Shaping an antibody Fv against a dioxygenase LigA domain

A tyrosine lying between two arginines on a helix was the most distinctive residue of the site, offering an aromatic ring amid positive charge. The target was an extradiol ring-cleavage dioxygenase LigAB LigA subunit domain-containing protein from Bacillales, and the binder was an antibody Fv.

Target sequence: MNGYRINKFLFHLSQREEHQLLFLQGDANLFDDYDLEPEEREAILQCSVTRLHQEGVHPLLLMHLSLIHRMDIRELYRQGI

Starting design: VH: EVQLVESGGGLIQPGGSLRLSCVVSGFFIIIVDMSWIRQAPGKGLEWVSVIERFGTTYYADSVKGRFTISRDSSQNTLYLQMNSLRAEDTAVYYCARLDFPFPAWGQGTLVTVSS VL: DIQMTQSPSPLSASVGDRVTITCQASQDISDYLNWYQQKPGKAPKLLIHDATSLQAGVPSRFSGSGSGTDFTFTISSLQPEDIATYYCQQNYDYRLTFGGGTKVEIK

Folding the sequences together gives this model.
Amino acid sequence: MNGYRINKFLFHLSQREEHQLLFLQGDANLFDDYDLEPEEREAILQCSVTRLHQEGVHPLLLMHLSLIHRMDIRELYRQGI
Amino acid sequence: EVQLVESGGGLIQPGGSLRLSCVVSGFFIIIVDMSWIRQAPGKGLEWVSVIERFGTTYYADSVKGRFTISRDSSQNTLYLQMNSLRAEDTAVYYCARLDFPFPAWGQGTLVTVSS
Amino acid sequence: DIQMTQSPSPLSASVGDRVTITCQASQDISDYLNWYQQKPGKAPKLLIHDATSLQAGVPSRFSGSGSGTDFTFTISSLQPEDIATYYCQQNYDYRLTFGGGTKVEIK
């Protein structure tokens, strides 16, 4: 795994509500611009925080991923993006 | 862009087994809830099973103990293992993402259980 | 289990008629109620989500109302292409119970 590309993806995810909505939908195009390997994408989608941390992902971004992963997509959508 | 393609249906004798597959493109199934819905000929829609994004599974009472929902994240494929099939399991089986905001349905695959 | 009781079934109406279909939940489901249209040989199509919200691309003659336990689906002016079976569906929990369906036919 390459922690740099994962950190970039997660930083954008933490800052951009439209990315959060696409993430919770499982949208495949969301990942296309980040050159993530299938293994890296899987770890993000499954919120594998211990594995991601071992690969150099910043702890703050892992906390944000965990919070986003638990969000109710219906409520996010109702807020309007 | 979003496609759900079911396969594995066919004619089977009572007591037999089939495995349905649903290959998904356009979204990753591991982060969403995925369902099987069936419709007997001339009948209404009946929920069969769901696998939640966190891995928990639920089944309709009519199939509990006989059917198993599963998924393969690496192939982005949903499965329904159907054992001990009965005539009343005859239906078109749909895979679906039904948890709002963007539902998606496959085309369905026909399972016929008959002597 | 949340049971969904749908009526009428079936329903015959003339082109241009106002068609009303009702759905009653066995418990309070807030607005977690969807309406689907299904034509023969096709997968169901979502028309209305969250009881009242029209899906993109769905004609404005379709509408939904209600909350709690009592829900209504309306076609303001029935068109020939609206011949289908209509289902309500709760998504309050993930057992995703459907109503029995209402087959709408043209007289």
């Amino acid at each position: 795994m390459n922690g740099y590309r994962i950190n970039k993806f997660l930083f954008h995810l933490s800052q951009r509500e439209e990315h959060q909505l696409l993430f919770l939908q499982g949208d495949a195009n969301l990942f296309d611009d980040y050159d993530l390997e299938p293994e890296e994408r899987e770890a993000i989608l499954q919120c594998s925080v211990t594995r991601l941390h071992q690969e150099g992902v910043h702890p703050l971004l892992l906390m944000h991923l965990s919070l986003i992963h638990r969000m109710d997509i219906r409520e996010l959508y109702r807020q309007g993006i | 862009e979003v496609q759900l393609v079911e396969s594995g249906g066919g004619l089977i004798q009572p007591g037999g087994s089939l495995r349905l597959s649903c290959v998904v493109s356009g979204f990753f199934i591991i982060i969403v809830d995925m369902s099987w819905i069936r419709q007997a000929p001339g009948k209404g829609l009946e929920w069969v099973s769901v696998i939640e994004r966190f891995g928990t599974t639920y089944y309709a009472d009519s199939v509990k103990g006989r059917f198993t929902i599963s998924r393969d994240s690496s192939q982005n494929t949903l499965y329904l293992q159907m054992n001990s099939l009965r005539a009343e399991d005859t239906a078109v089986y749909y895979c679906a993402r039904l948890d709002f905001p963007f539902p998606a349905w496959g085309q369905g695959t026909l399972v016929t259980v008959s002597s | 289990d949340i049971q969904m009781t749908q009526s009428p079934s079936p329903l015959s109406a003339s082109v241009g008629d106002r068609v009303t279909i009702t759905c009653q939940a066995s418990q309070d489901i807030s607005d977690y109620l969807n309406w689907y249209q299904q034509k023969p040989g096709k997968a169901p199509k979502l028309l209305i989500h969250d009881a009242t919200s029209l899906q993109a691309g769905v004609p404005s003659r379709f509408s939904g109302s209600g909350s709690g336990t009592d829900f209504t689906f309306t076609i303001s002016s029935l068109q020939p292409e609206d011949i289908a079976t209509y289902y309500c569906q709760q998504n309050y929990d993930y057992r995703l119970t459907f109503g029995g369906g209402t087959k709408v036919e043209i007289k």

Binder residues are labelled heavy or light and numbered sequentially along each chain. All structures and effects on binding were computed with a model, and none was measured. Each round applied a mutation to the parent, the best design up to that point.

Round 1 introduced heavy F102E in CDR-H3, and predicted binding was sharply reduced. Heavy Phe102 had rested against target Gln25 and Tyr77, whereas the glutamate variant could not be placed reliably on the target. Replacing an aromatic ring with a carboxylate probably removed useful packing and put a charge where it was costly to shed water.

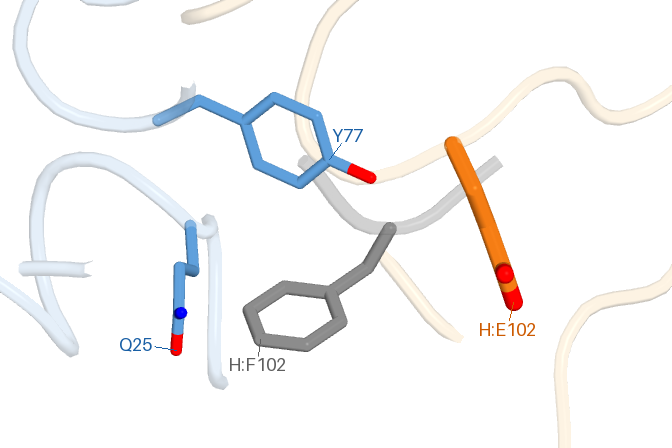
Heavy F102E with target Gln25 and Tyr77, showing the old side chain in gray, the new one in orange and target residues in blue. The close-ups each come from a single predicted structure, whose polar contacts are dashed; the text follows the consensus of the predictions, so the two can differ.

In round 2, heavy R97N, at the base of CDR-H3, was predicted to diminish binding greatly. The arginine had formed a hydrogen bond to the backbone of target Gln25, and with asparagine the model found no convincing arrangement of the complex. Asparagine can also donate hydrogen bonds, but it may have been too short to reach.

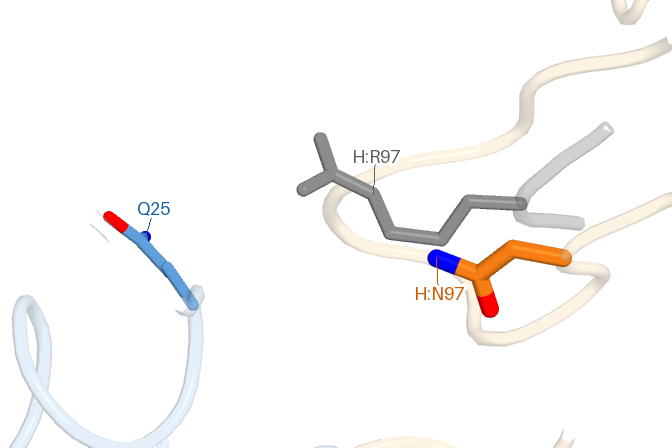
Heavy R97N with target Gln25.

Heavy F100Y, in CDR-H3, left predicted binding essentially unchanged in round 3. The phenylalanine had lain against target Arg74 and Tyr77. The tyrosine met target Ile73 instead, while light His49 picked up a contact with target Tyr77. These exchanges apparently balanced, and the parent was kept.

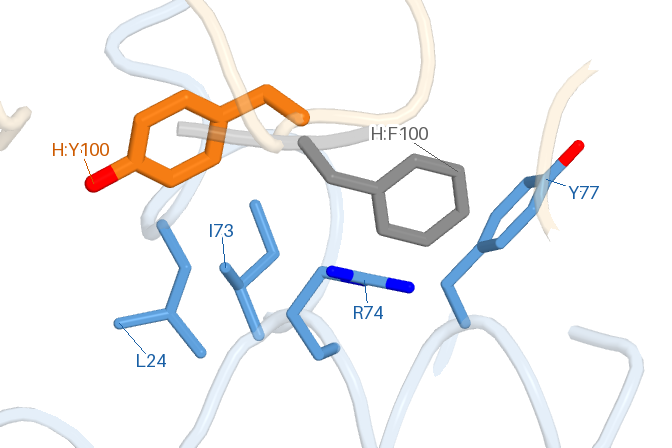
Heavy F100Y with target Leu24, Ile73, Arg74 and Tyr77.

Round 4 tested the neighboring position with heavy P101V, and predicted binding stayed about the same. Valine, another compact nonpolar residue, touched target Ile73 and Tyr77 as proline had. In CDR-H1, heavy Phe27 lost contact with target Gly26, and heavy Val32 with target Gln25, at no evident net cost. The mutation was not retained.

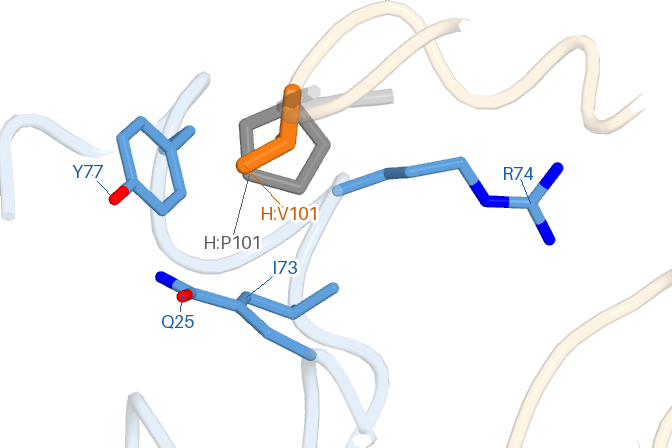
Heavy P101V with target Gln25, Ile73, Arg74 and Tyr77.

With heavy R53G in CDR-H2, round 5 saw predicted binding fall steeply. Heavy Arg53 had made hydrogen bonds to the backbone of target His69 and Met71, where a helix gives way to a loop. Helix ends often expose carbonyl oxygens that suit an arginine. Glycine had no side chain to offer them, which may explain why its complex could not be modelled with confidence.

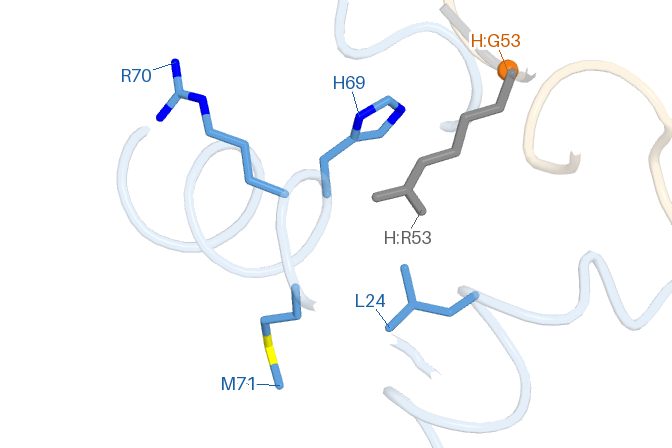
Heavy R53G, laid onto the parent's pose, with target Leu24, His69, Arg70 and Met71.

Round 6 brought heavy P101G, which was predicted to boost binding. Glycine gave up the proline's contacts with target Ile73 and Tyr77, but other residues took over: heavy Asp99 and Phe100 settled against target Ile73, and light His49 against target Tyr77. Heavy Ser73 lost its hydrogen bond to target Glu42, and heavy Phe102 left target Gln25. Since valine had made no difference, simply removing proline seemed insufficient. Glycine's small size or backbone freedom probably let CDR-H3 seat itself better. This variant became the parent.

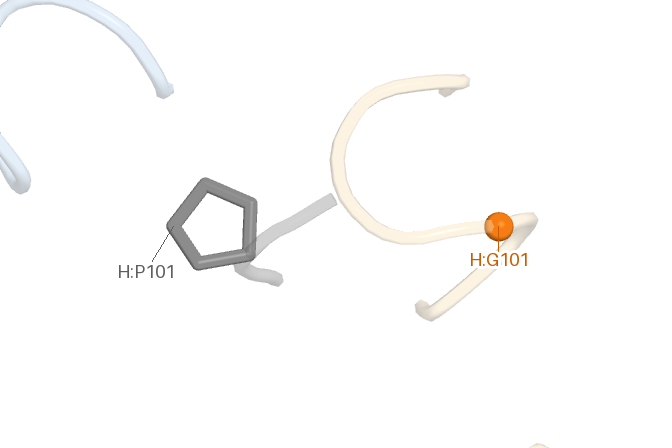
Heavy P101G, with the earlier binder laid onto the variant's pose.

In round 7, light Y92L in CDR-L3 greatly improved predicted binding. The tyrosine had made no consistent contact with the target, and the leucine only grazed target Arg74, while heavy Ile31 lost a contact with target His69. These changes did not explain so large a gain, although a smaller side chain may have eased the loop's fit. The mutation was carried forward alongside heavy P101G.

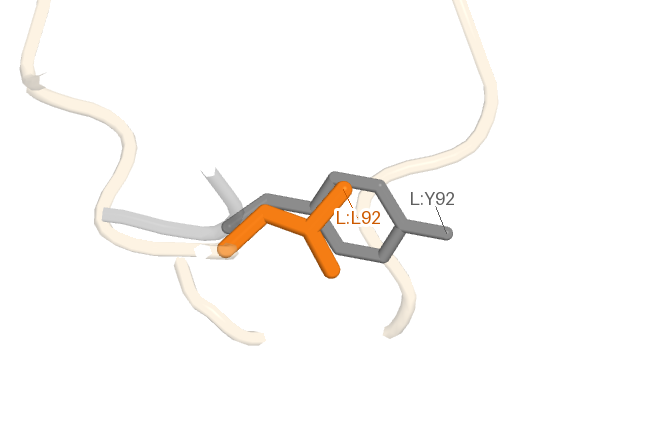
Light Y92L in close-up.

Light D50G followed in round 8, and predicted binding was improved. This CDR-L2 aspartate had formed a salt bridge with target Arg78, whereas glycine made no lasting contact. Elsewhere, heavy Arg97 gained packing against target Gln25, and heavy Asp99 both leaned on target Tyr77 and hydrogen-bonded to it. Heavy Phe100 parted from target Ile73, and light Tyr32 lost a hydrogen bond to target Glu75. Salt bridges at a protein surface often contribute little because water competes for both partners, so the new CDR-H3 contacts plausibly outweighed the losses. The triple mutant became the parent.

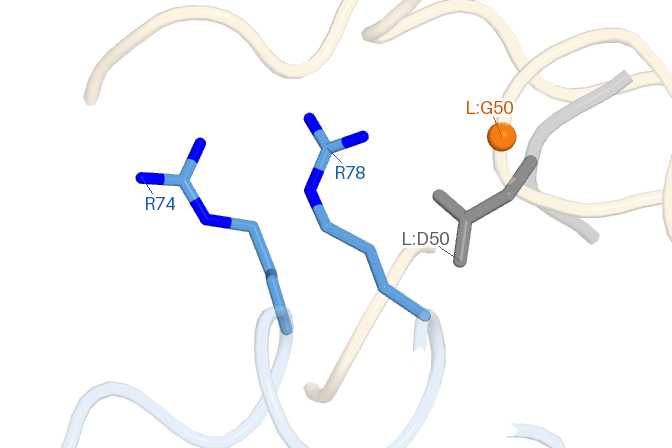
Light D50G with target Arg74 and Arg78.

Round 9 placed heavy Y58K in CDR-H2, and predicted binding was much reduced. Neither tyrosine nor lysine engaged the target steadily, and the only change in contacts was the return of the hydrogen bond from light Tyr32 to target Glu75. The contacts thus left the result unexplained. The ring may have supported the antibody's own loops.

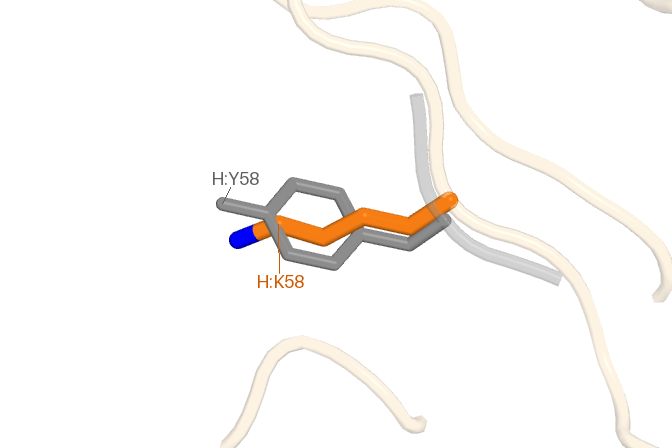
Heavy Y58K in close-up.

Heavy R97W, in round 10, was predicted to diminish binding severely. In this parent the arginine lay against target Gln25, but the tryptophan variant had no dependable docking position. Size alone seemed inadequate here, perhaps because a broad, rigid indole could neither follow arginine's path nor supply its charge.

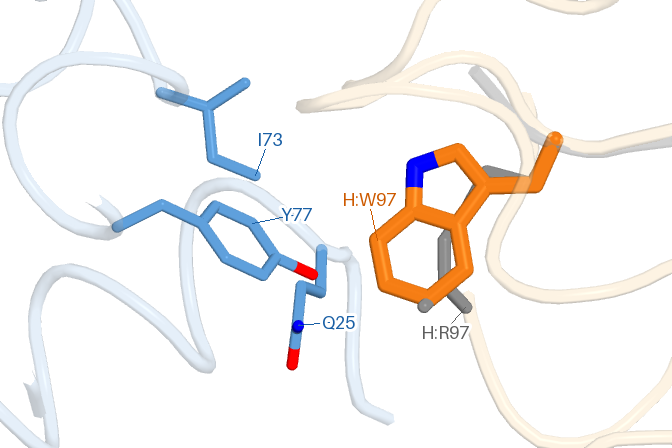
Heavy R97W, laid onto the parent's pose, with target Gln25, Ile73 and Tyr77.

Round 11 tried heavy R53Y and produced a large drop in predicted binding. The parent's arginine donated a hydrogen bond to the backbone of target His69, and with tyrosine the placement of the antibody became uncertain. Taken with the glycine result, this suggested that the site favored the reach and charged tip of arginine, which a ring and hydroxyl could not replace.

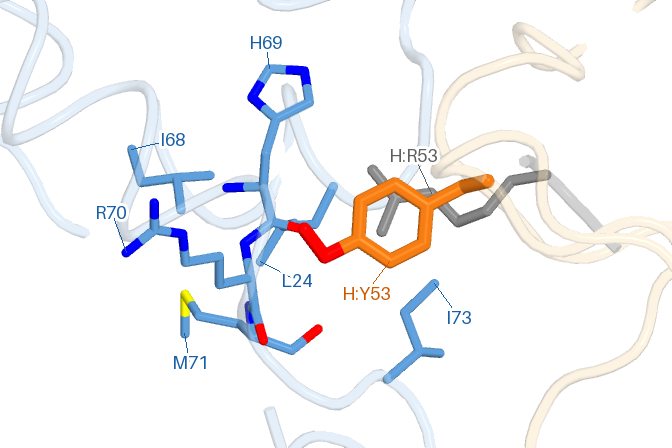
Heavy R53Y with target Leu24, Ile68, His69, Arg70, Met71 and Ile73.

In round 12, heavy R97L strongly reduced predicted binding. Leucine resembles the nonpolar stem of the arginine that had rested on target Gln25, yet no credible complex emerged. Polar, aromatic and aliphatic replacements had now all fared poorly, implying that arginine's combination of length and charge mattered, either at the target or in organizing CDR-H3.

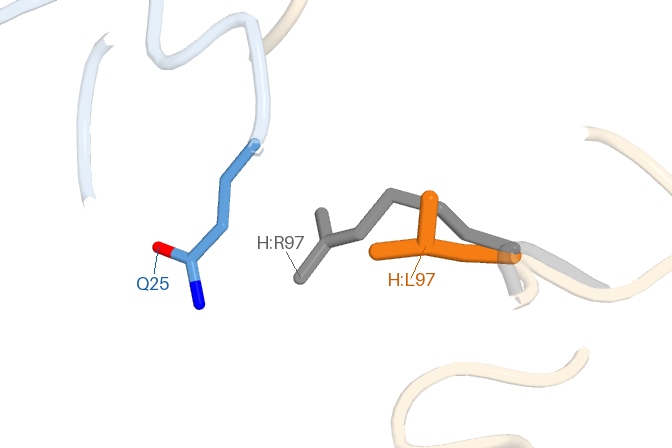
Heavy R97L, laid onto the parent's pose, with target Gln25.

Round 13 applied heavy F100Y to the current parent, and predicted binding was practically unchanged. This time tyrosine kept the phenylalanine's contacts with target Arg74 and Tyr77. The shared ring appeared to do the work, with the hydroxyl adding little in either background, and phenylalanine stayed.

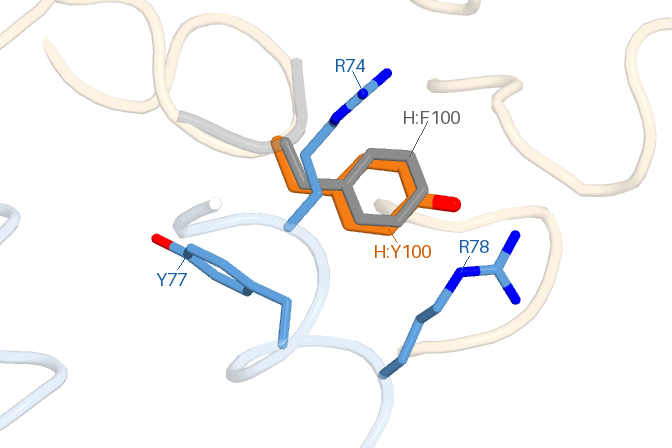
Heavy F100Y with target Arg74, Tyr77 and Arg78.

Light Y32V in CDR-L1, the mutation of round 14, was predicted to diminish binding by a wide margin. The tyrosine had nestled against target Arg74 and Arg78 and hydrogen-bonded to the latter. Valine maintained none of this, and a backbone hydrogen bond that light Leu92 made to target Arg74 in the parent also disappeared. The short, branched side chain probably could not reach the arginines.

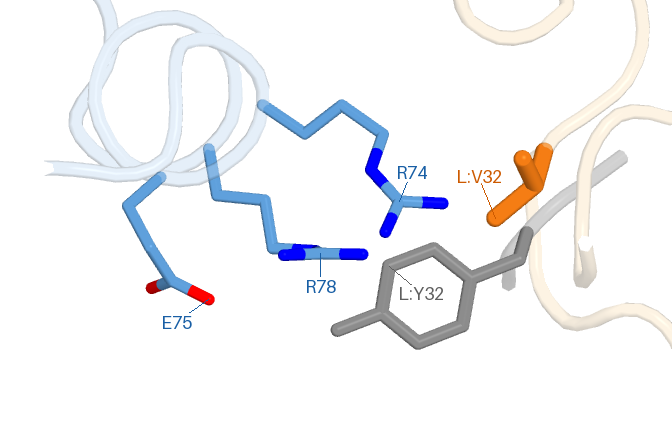
Light Y32V with target Arg74, Glu75 and Arg78.

Round 15 made light Y32F, with no appreciable change in predicted binding. Phenylalanine lost the hydrogen bond to target Arg78 but still lay against both target Arg74 and Arg78. Comparison with valine indicated that the ring mattered and the hydroxyl was dispensable, consistent with the way flat aromatic faces pair with arginine side chains. The parent was retained.

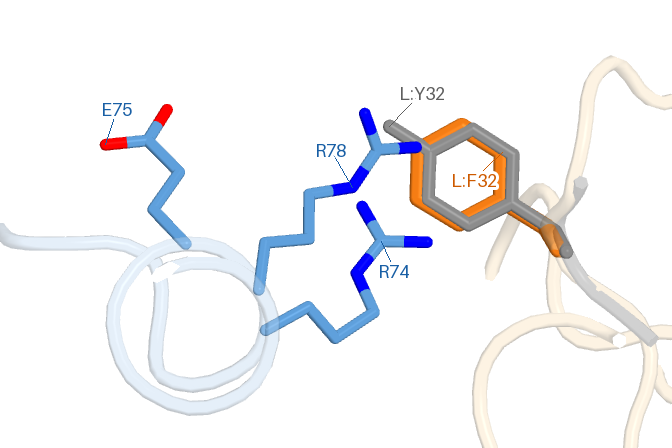
Light Y32F with target Arg74, Glu75 and Arg78.

The best design overall carried heavy P101G, light Y92L and light D50G. Its predicted binding was greatly improved over the start, and its interface was modelled with confidence.

Final design: VH: EVQLVESGGGLIQPGGSLRLSCVVSGFFIIIVDMSWIRQAPGKGLEWVSVIERFGTTYYADSVKGRFTISRDSSQNTLYLQMNSLRAEDTAVYYCARLDFGFPAWGQGTLVTVSS VL: DIQMTQSPSPLSASVGDRVTITCQASQDISDYLNWYQQKPGKAPKLLIHGATSLQAGVPSRFSGSGSGTDFTFTISSLQPEDIATYYCQQNLDYRLTFGGGTKVEIK

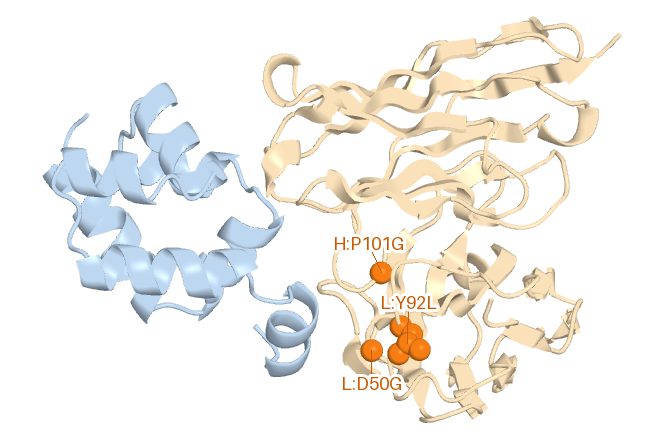
The whole final complex, with the target in pale blue, the binder in pale orange and the side chains that differ from the start as orange spheres.

The predictions favored a binder that met the helix bearing target Arg74, Tyr77 and Arg78 with aromatic rings at heavy position 100 and light position 32, where phenylalanine and tyrosine served about equally. They also favored arginine at heavy position 53, reaching the backbone of target His69, and at heavy position 97, beside target Gln25. Other contacts were modelled but never tested by mutation. Heavy Asp99 hydrogen-bonded to target Gln25 and Tyr77, light Asp31 formed a salt bridge with target Arg78, and the nonpolar heavy Phe28, Ile30 and Ile31 covered the patch around target Leu45.

Around these anchors, the predictions preferred smaller residues: glycine at heavy position 101 and light position 50, even at the price of direct contacts, and leucine at light position 92. They disfavored replacing either anchoring arginine, trading the ring at light position 32 for valine, and exchanging heavy Phe102 for glutamate or heavy Tyr58 for lysine. In the model, this target was best served by keeping the rings and arginines and giving the surrounding loops room to settle.